Designing a minibinder against an Acinetobacter Gp49 family protein

This site on a Gp49 family protein from Acinetobacter poses a problem of mixed chemistry. Its strands expose leucines and isoleucines beside threonines and charged groups, and a neighboring stretch of helix and loop mingles aromatic rings with acidic side chains. A binder has to cover the oily parts without burying polar groups unpaired.

Target sequence: MNQKFEKEIQDKSLNAPRLTPDHVESKVQAIRYLTGDVAPIFAHEDYFAKEDKSTPCLTICILTLENGFTVTGESACASPENFDKLIGQKLAYENALNKIWQLEGYLLKEQLYRTSKQIE

Starting binder, a helical design of 73 residues: SISSEEFADFRRKAREEIAKLEAQVPDPQSRDIARQILQMAESSENRDIAVQLYKAAIVVLLEGALEARLRSQ

Predicted complex (target, then binder):
């Protein structure tokens, strides 16, 4: 009884889909980027009205998944004069994507667990 | 860099504005995105970065409120 149960779990694990970068990225329906310097509406306060070289550069990536769930990631550079828009976007995207990796990893483990509990 | 006193005042105002705007945004995705960014701001150890994160949360909510108004007209 227990040996048959364990074998069925092994067979299903061997045939289960593994997480790949393509699989994880396939969950993303929409991508949006924000930078910290593009929020001037709130900056009617004087100390935010002018450019400041000491201000850290921030990029935020917002991912909307195909099921409507949202995931965000961020990156910041230490020096605004070294800010590169594309690098900031890439790092923020990777930060957000890593959260999807964690969610998909949890879902895969939970699905395998539920299958093992249904097998007597 | 923003001083501790300036940051405390900014944070109070930003929290109030976020709460006000959230009530005007019917789209749950926009609210959820703003809440995630707000959590980043609340947990940030860098005050200058936190200020930018609060601003980003406000921008997301402002856009959601404006989009709702435009679609209802």
């Amino acid at each position: 009884m227990n040996q048959k149960f364990e074998k069925e779990i092994q067979d299903k694990s061997l045939n289960a889909p593994r997480l790949t970068p393509d699989h994880v990225e396939s969950k993303v329906q929409a991508i949006r980027y924000l930078t910290g310097d593009v929020a001037p509406i709130f900056a009617h306060e004087d100390y935010f009205a002018k450019e400041d070289k000491s201000t850290p550069c921030l990029t935020i990536c917002i991912l909307t998944l195909e099921n409507g769930f949202t995931v965000t990631g961020e990156s910041a550079c230490a020096s605004p004069e070294n800010f590169d828009k594309l690098i900031g976007q890439k790092l923020a995207y990777e930060n957000a994507l890593n959260k999807i990796w964690q969610l998909e990893g949890y879902l895969l483990k939970e699905q395998l667990y539920r299958t093992s509990k249904q097998i007597e | 860099s923003i001083s501790s006193e300036e940051f405390a005042d900014f944070r109070r105002k930003a929290r109030e504005e976020i709460a006000k705007l959230e009530a005007q945004v019917p789209d749950p995705q926009s609210r959820d995105i703003a809440r995630q960014i707000l959590q980043m701001a609340e947990s940030s150890e860098n005050r200058d970065i936190a200020v930018q994160l609060y601003k980003a949360a406000i921008v997301v909510l402002l856009e959601g409120a404006l989009e709702a108004r435009l679609r209802s007209q």

All structures and binding changes here come from computer predictions, and none is measured. Each round edits the parent, meaning the best binder so far.

Round 1 changes Met40 to Ile in the binder's second helix, where the methionine lies across target Thr72, Gly73 and Glu74. The result is a predicted loss. Isoleucine reaches only Glu74, probably because its shorter, branched chain covers less of the strand.

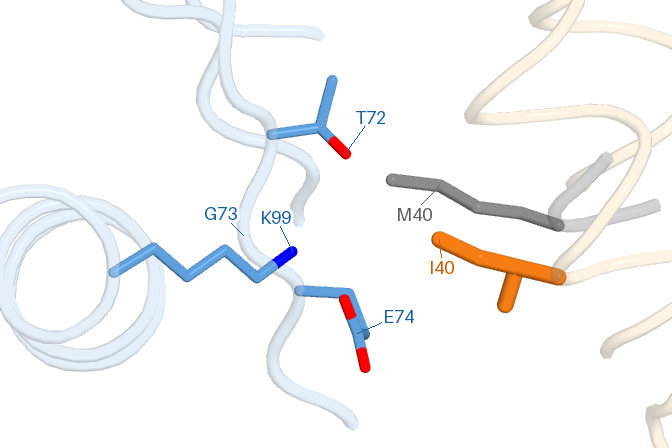
Met40 to Ile beside target Thr72, Gly73 and Glu74, with the old side chain gray, the new one orange and target residues blue. These views use one predicted model apiece and draw its polar contacts as dashes; the text goes by what most predictions agree on, which may be fewer bonds.

Round 2 changes Ala56 to Phe in the third helix. The alanine only grazes target Leu34 and Ile60. The variant is expected to be a stronger binder and becomes the parent. The ring meets target Leu34, Thr35, Val38, Leu58 and Ile60, apparently filling a hydrophobic space that a methyl group leaves open.

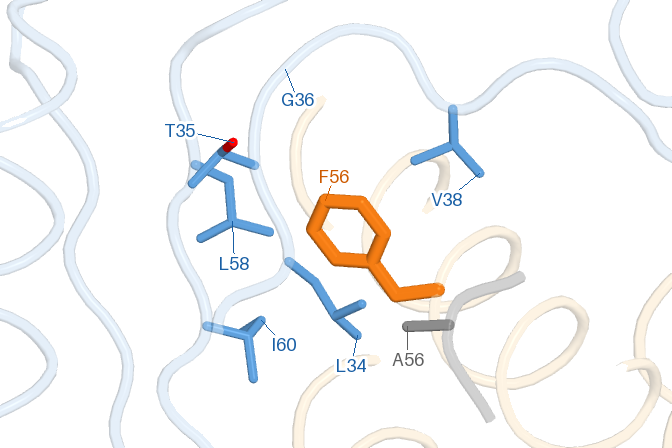
Ala56 to Phe among target Leu34, Thr35, Val38, Leu58 and Ile60.

In round 3, Phe10 to Leu replaces a first-helix ring that rests against target Tyr47. The calculation disfavors it. Leucine touches both Tyr47 and Phe48 of the target, so lost contact is no explanation, though an aromatic partner may suit these rings better.

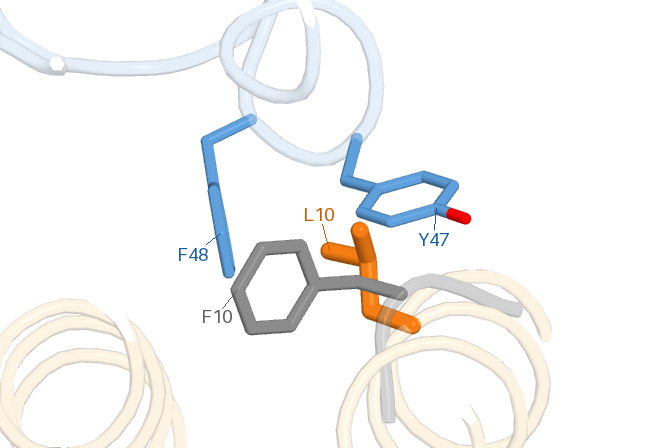
Phe10 to Leu beside target Tyr47 and Phe48.

Round 4 tries Leu21 to Phe, at a first-helix position with no consistent target contact. The edit is predicted to be harmless but no help, and the parent stays. The ring finds no lasting partner either, which likely explains the indifference.

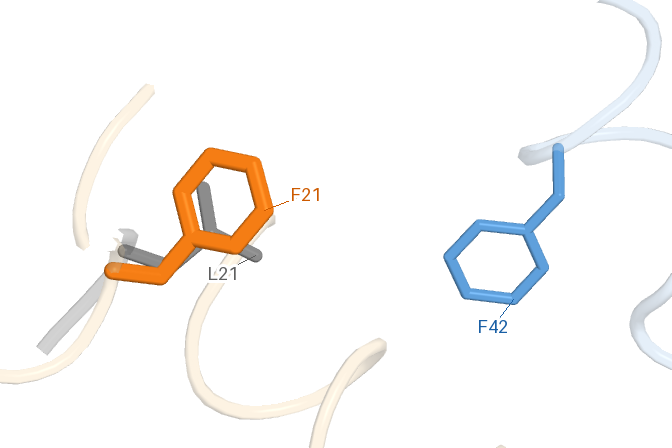
Leu21 to Phe, shown with target Phe42.

Round 5 pairs Ser44 to Arg, in a binder loop, with Leu53 to Ala in the third helix. The serine has no regular partner, while the leucine lies against target Leu58 and Ile60. The pair brings a predicted gain, and both edits are kept. Arg44 forms a salt bridge with target Glu74, Ala53 just brushes Leu58, and binder Met40 trades target Thr72 for Ile60. The charge pair, the freed space or both could be responsible.

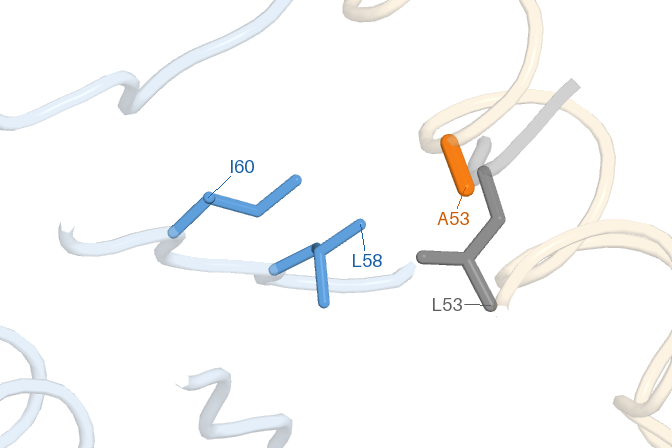
Leu53 to Ala beside target Leu58 and Ile60.

Round 6 changes Gln36 to Gly in the second helix. The glutamine hydrogen bonds to both backbone and side chain of target Thr70 and Thr72. A weaker binder is expected. Glycine hardly reaches Thr72, and binder Asp32 loses its bond to target Thr70. The missing amide is the likely cost, and glycine may also loosen the helix.

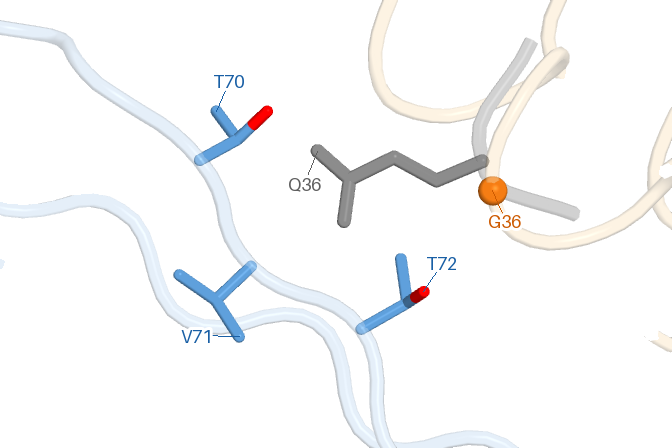
Gln36 to Gly facing target Thr70, Val71 and Thr72.

Round 7 combines Gln29 to Ile and Asp32 to Phe on the same helix. Gln29 hydrogen bonds to the backbone of target Gly68 and touches Thr70, to which Asp32 hydrogen bonds. The predicted loss is large. Isoleucine skims those target residues and phenylalanine leans on Thr70, while binder Gln36 loses its bonds to that threonine too. Nonpolar groups seem to dismantle a polar network, although the blame cannot be divided between the edits.

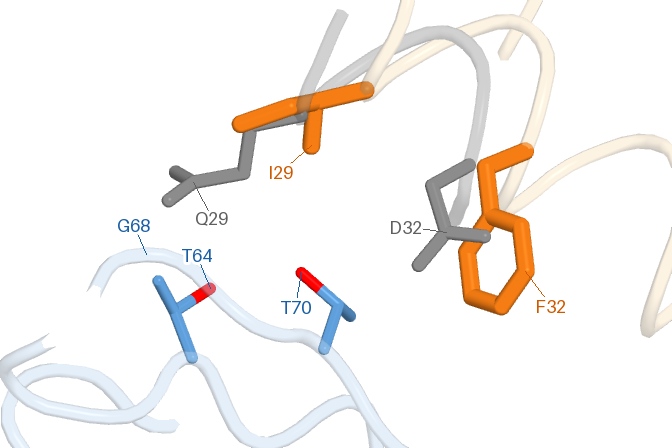
Gln29 to Ile and Asp32 to Phe near target Thr64, Gly68 and Thr70.

In round 8, Glu17 to Arg reverses the charge of a first-helix residue that touches target Phe42. The calculation favors the edit, and it joins the parent. Arginine makes a salt bridge with target Asp46 and lies against Phe48, which binder Ala14 and Ile58 now also contact. A positive charge plausibly suits this acidic stretch and helps seat the binder around the ring.

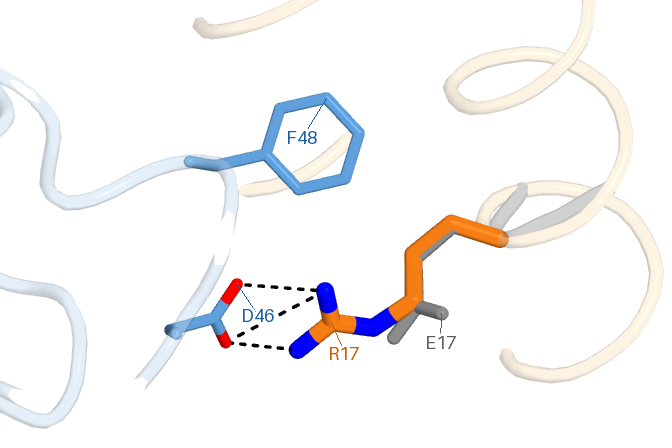
Glu17 to Arg with target Asp46 and Phe48, the old binder laid onto the new pose.

Round 9 makes Met40 to Ile together with Gln52 to Val. The methionine now contacts target Leu58, Ile60 and Glu74, and the third-helix glutamine hydrogen bonds to the backbone of target Cys57 and Leu58. Predicted binding is about unchanged, and neither edit is kept. Ile40 touches target Ile60 and Glu74, and Val52 touches Pro56 and Leu58. Valine may offset a cost of isoleucine, or that cost may have faded now that the methionine no longer covers target Thr72.

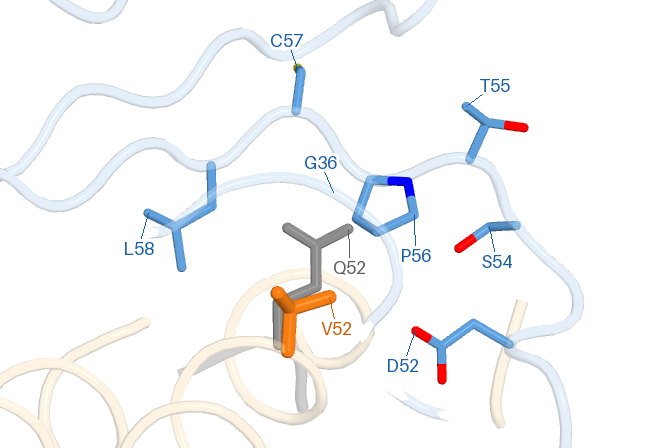
Gln52 to Val beside target Pro56, Cys57 and Leu58.

Round 10 tries Gln36 to Phe, replacing the amide that bonds to target Thr70 and Thr72 and touches Val71. The variant is expected to be a much weaker binder. The ring rests on Thr72, and binder Asp32 again loses its bond to target Thr70. Phenylalanine probably covers polar groups that it cannot satisfy.

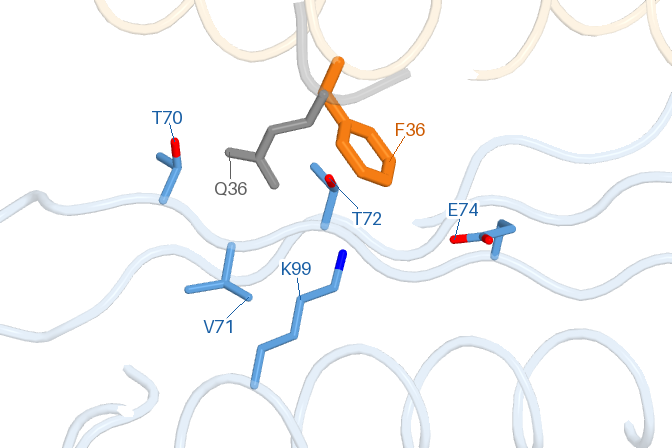
Gln36 to Phe facing target Thr70, Val71 and Thr72.

Round 11 joins Ala14 to Val, at a first-helix contact with target Phe48, and Gln36 to Tyr, at the hydrogen bonds to the two target threonines. The calculation strongly disfavors the pair. Valine still touches Phe48, and tyrosine meets target Thr72 without bonding to it. Binder Arg17 leaves target Asp46 and Phe48 for Glu45. Earlier rounds point to the lost amide, but valine may contribute.

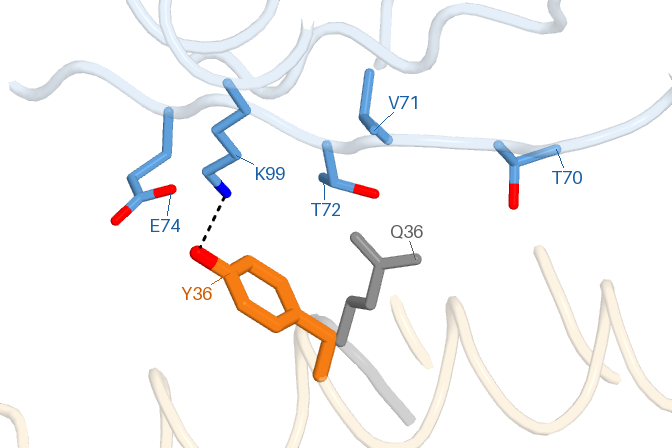
Gln36 to Tyr facing target Thr70, Val71 and Thr72.

In round 12, Arg17 to Trp replaces the partner of target Asp46 and Phe48. The edit is predicted to be harmful. Tryptophan spreads over target Phe42, Glu45 and Phe48 but cannot form a salt bridge, suggesting that charge is worth more here than added surface.

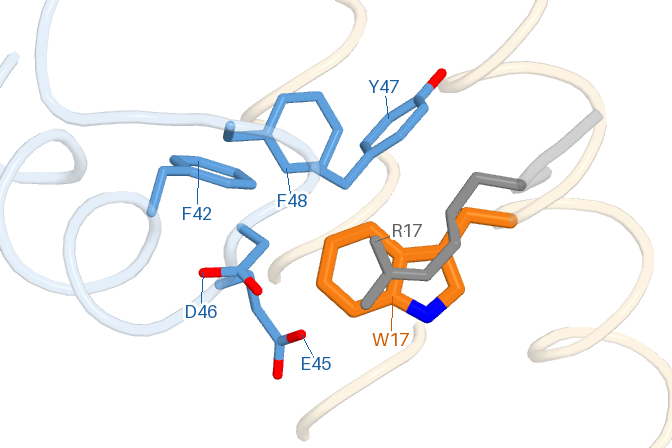
Arg17 to Trp among target Phe42, Glu45, Asp46 and Phe48.

Round 13 couples Gln36 to Val with Leu62 to Asn. The glutamine bonds to target Thr70 and Thr72, and the third-helix leucine sits against target Phe42. The outcome is a predicted loss. Valine makes only faint contact with Thr72, as does asparagine with Phe42. Lost hydrogen bonds and lost hydrophobic cover may both matter.

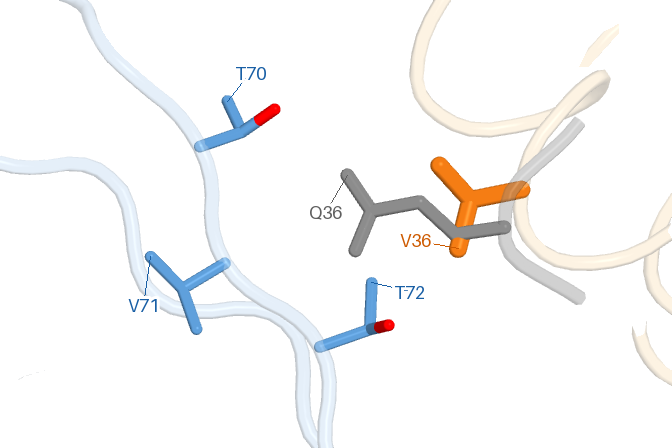
Gln36 to Val facing target Thr70, Val71 and Thr72.

Round 14 changes Ile37 to Ser, where the second helix meets target Ile60. A far weaker binder is expected. The complex cannot be modelled reliably, so the serine's contacts are unknown. A small polar group presumably leaves the hydrophobic center poorly filled.

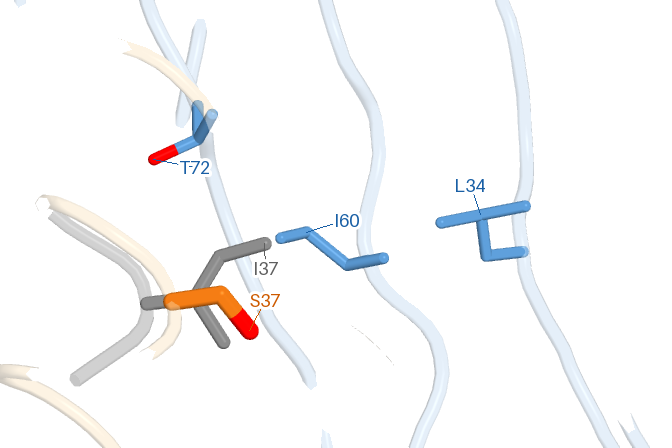
Ile37 to Ser, shown with target Leu34, Ile60 and Thr72.

Round 15 makes Phe56 to Ala, at the ring that spans target Leu34, Thr35, Val38, Leu58 and Ile60. The calculation disfavors it. Alanine keeps only glancing contact with Leu34, Val38 and Ile60, supporting the idea that this patch needs bulk.

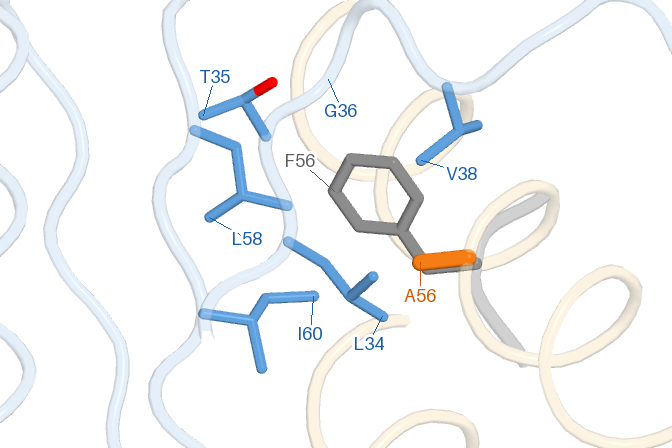
Phe56 to Ala among target Leu34, Val38, Leu58 and Ile60.

Round 16 tries Phe56 to Thr against the same patch. This gives a large predicted loss. Threonine reaches target Leu34 and Ile60, while binder Phe10 and Arg17 lose contacts with target Asp46, Tyr47 and Phe48. It may fare worse than alanine because it puts a hydroxyl in oily surroundings and suits a helix less well.

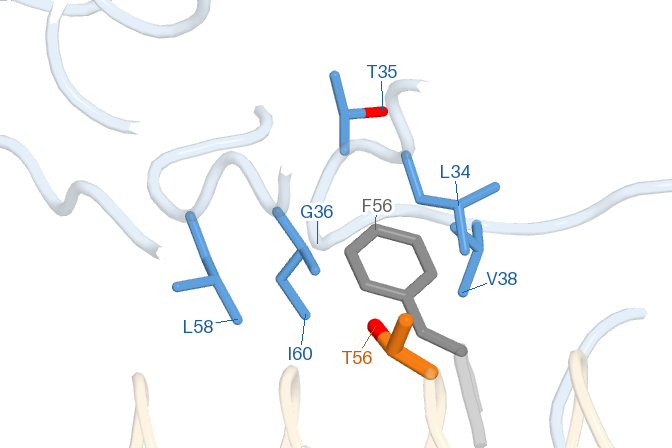
Phe56 to Thr among target Leu34, Val38, Leu58 and Ile60.

In round 17, Ile37 to Leu alters the branching of the side chain against target Ile60. The calculation is essentially indifferent, and the parent stays. Leucine keeps that contact, so, taken with the serine result, hydrophobic bulk seems to matter more than exact shape.

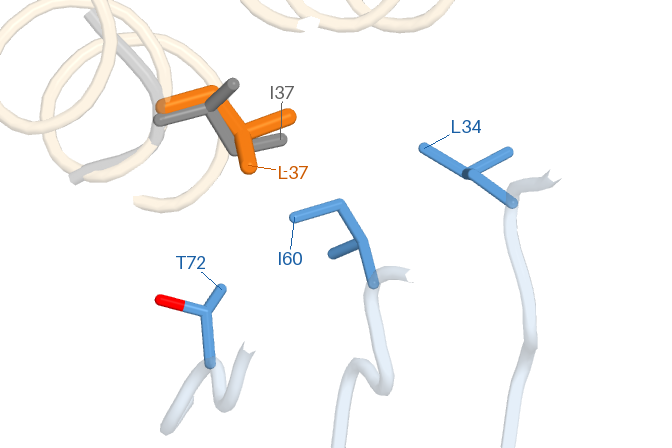
Ile37 to Leu, shown with target Leu34, Ile60 and Thr72.

The best design is the parent made in round 8, carrying Glu17 to Arg, Ser44 to Arg, Leu53 to Ala and Ala56 to Phe. It is expected to be a much stronger binder than the start, and its interface is modelled with confidence.

Final sequence: SISSEEFADFRRKARERIAKLEAQVPDPQSRDIARQILQMAESRENRDIAVQAYKFAIVVLLEGALEARLRSQ

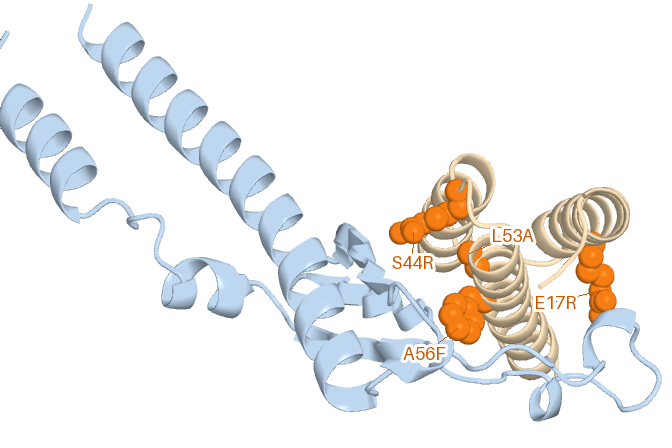
The final complex, with the target pale blue, the binder pale orange and side chains that differ from the start as orange spheres.

The predictions favor a hydrophobic center with matched polar edges. At the center, they favor a large ring at binder position 56, over target Leu34, Val38, Leu58 and Ile60, and isoleucine or leucine at binder position 37. Along the target strand bearing Thr70 and Thr72, they favor hydrogen bonds from binder Gln36, supported by the Gln29 and Asp32 pair. Near target Asp46, Tyr47 and Phe48, they prefer binder Phe10 and Arg17. Binder Arg44, facing target Glu74, is favored together with Ala53, though neither is tested alone. The changes to avoid, by these predictions, are small or polar residues at binder positions 37 and 56, nonpolar or aromatic replacements for the threonines' hydrogen-bond partners, and trading the charge of Arg17 for bulk.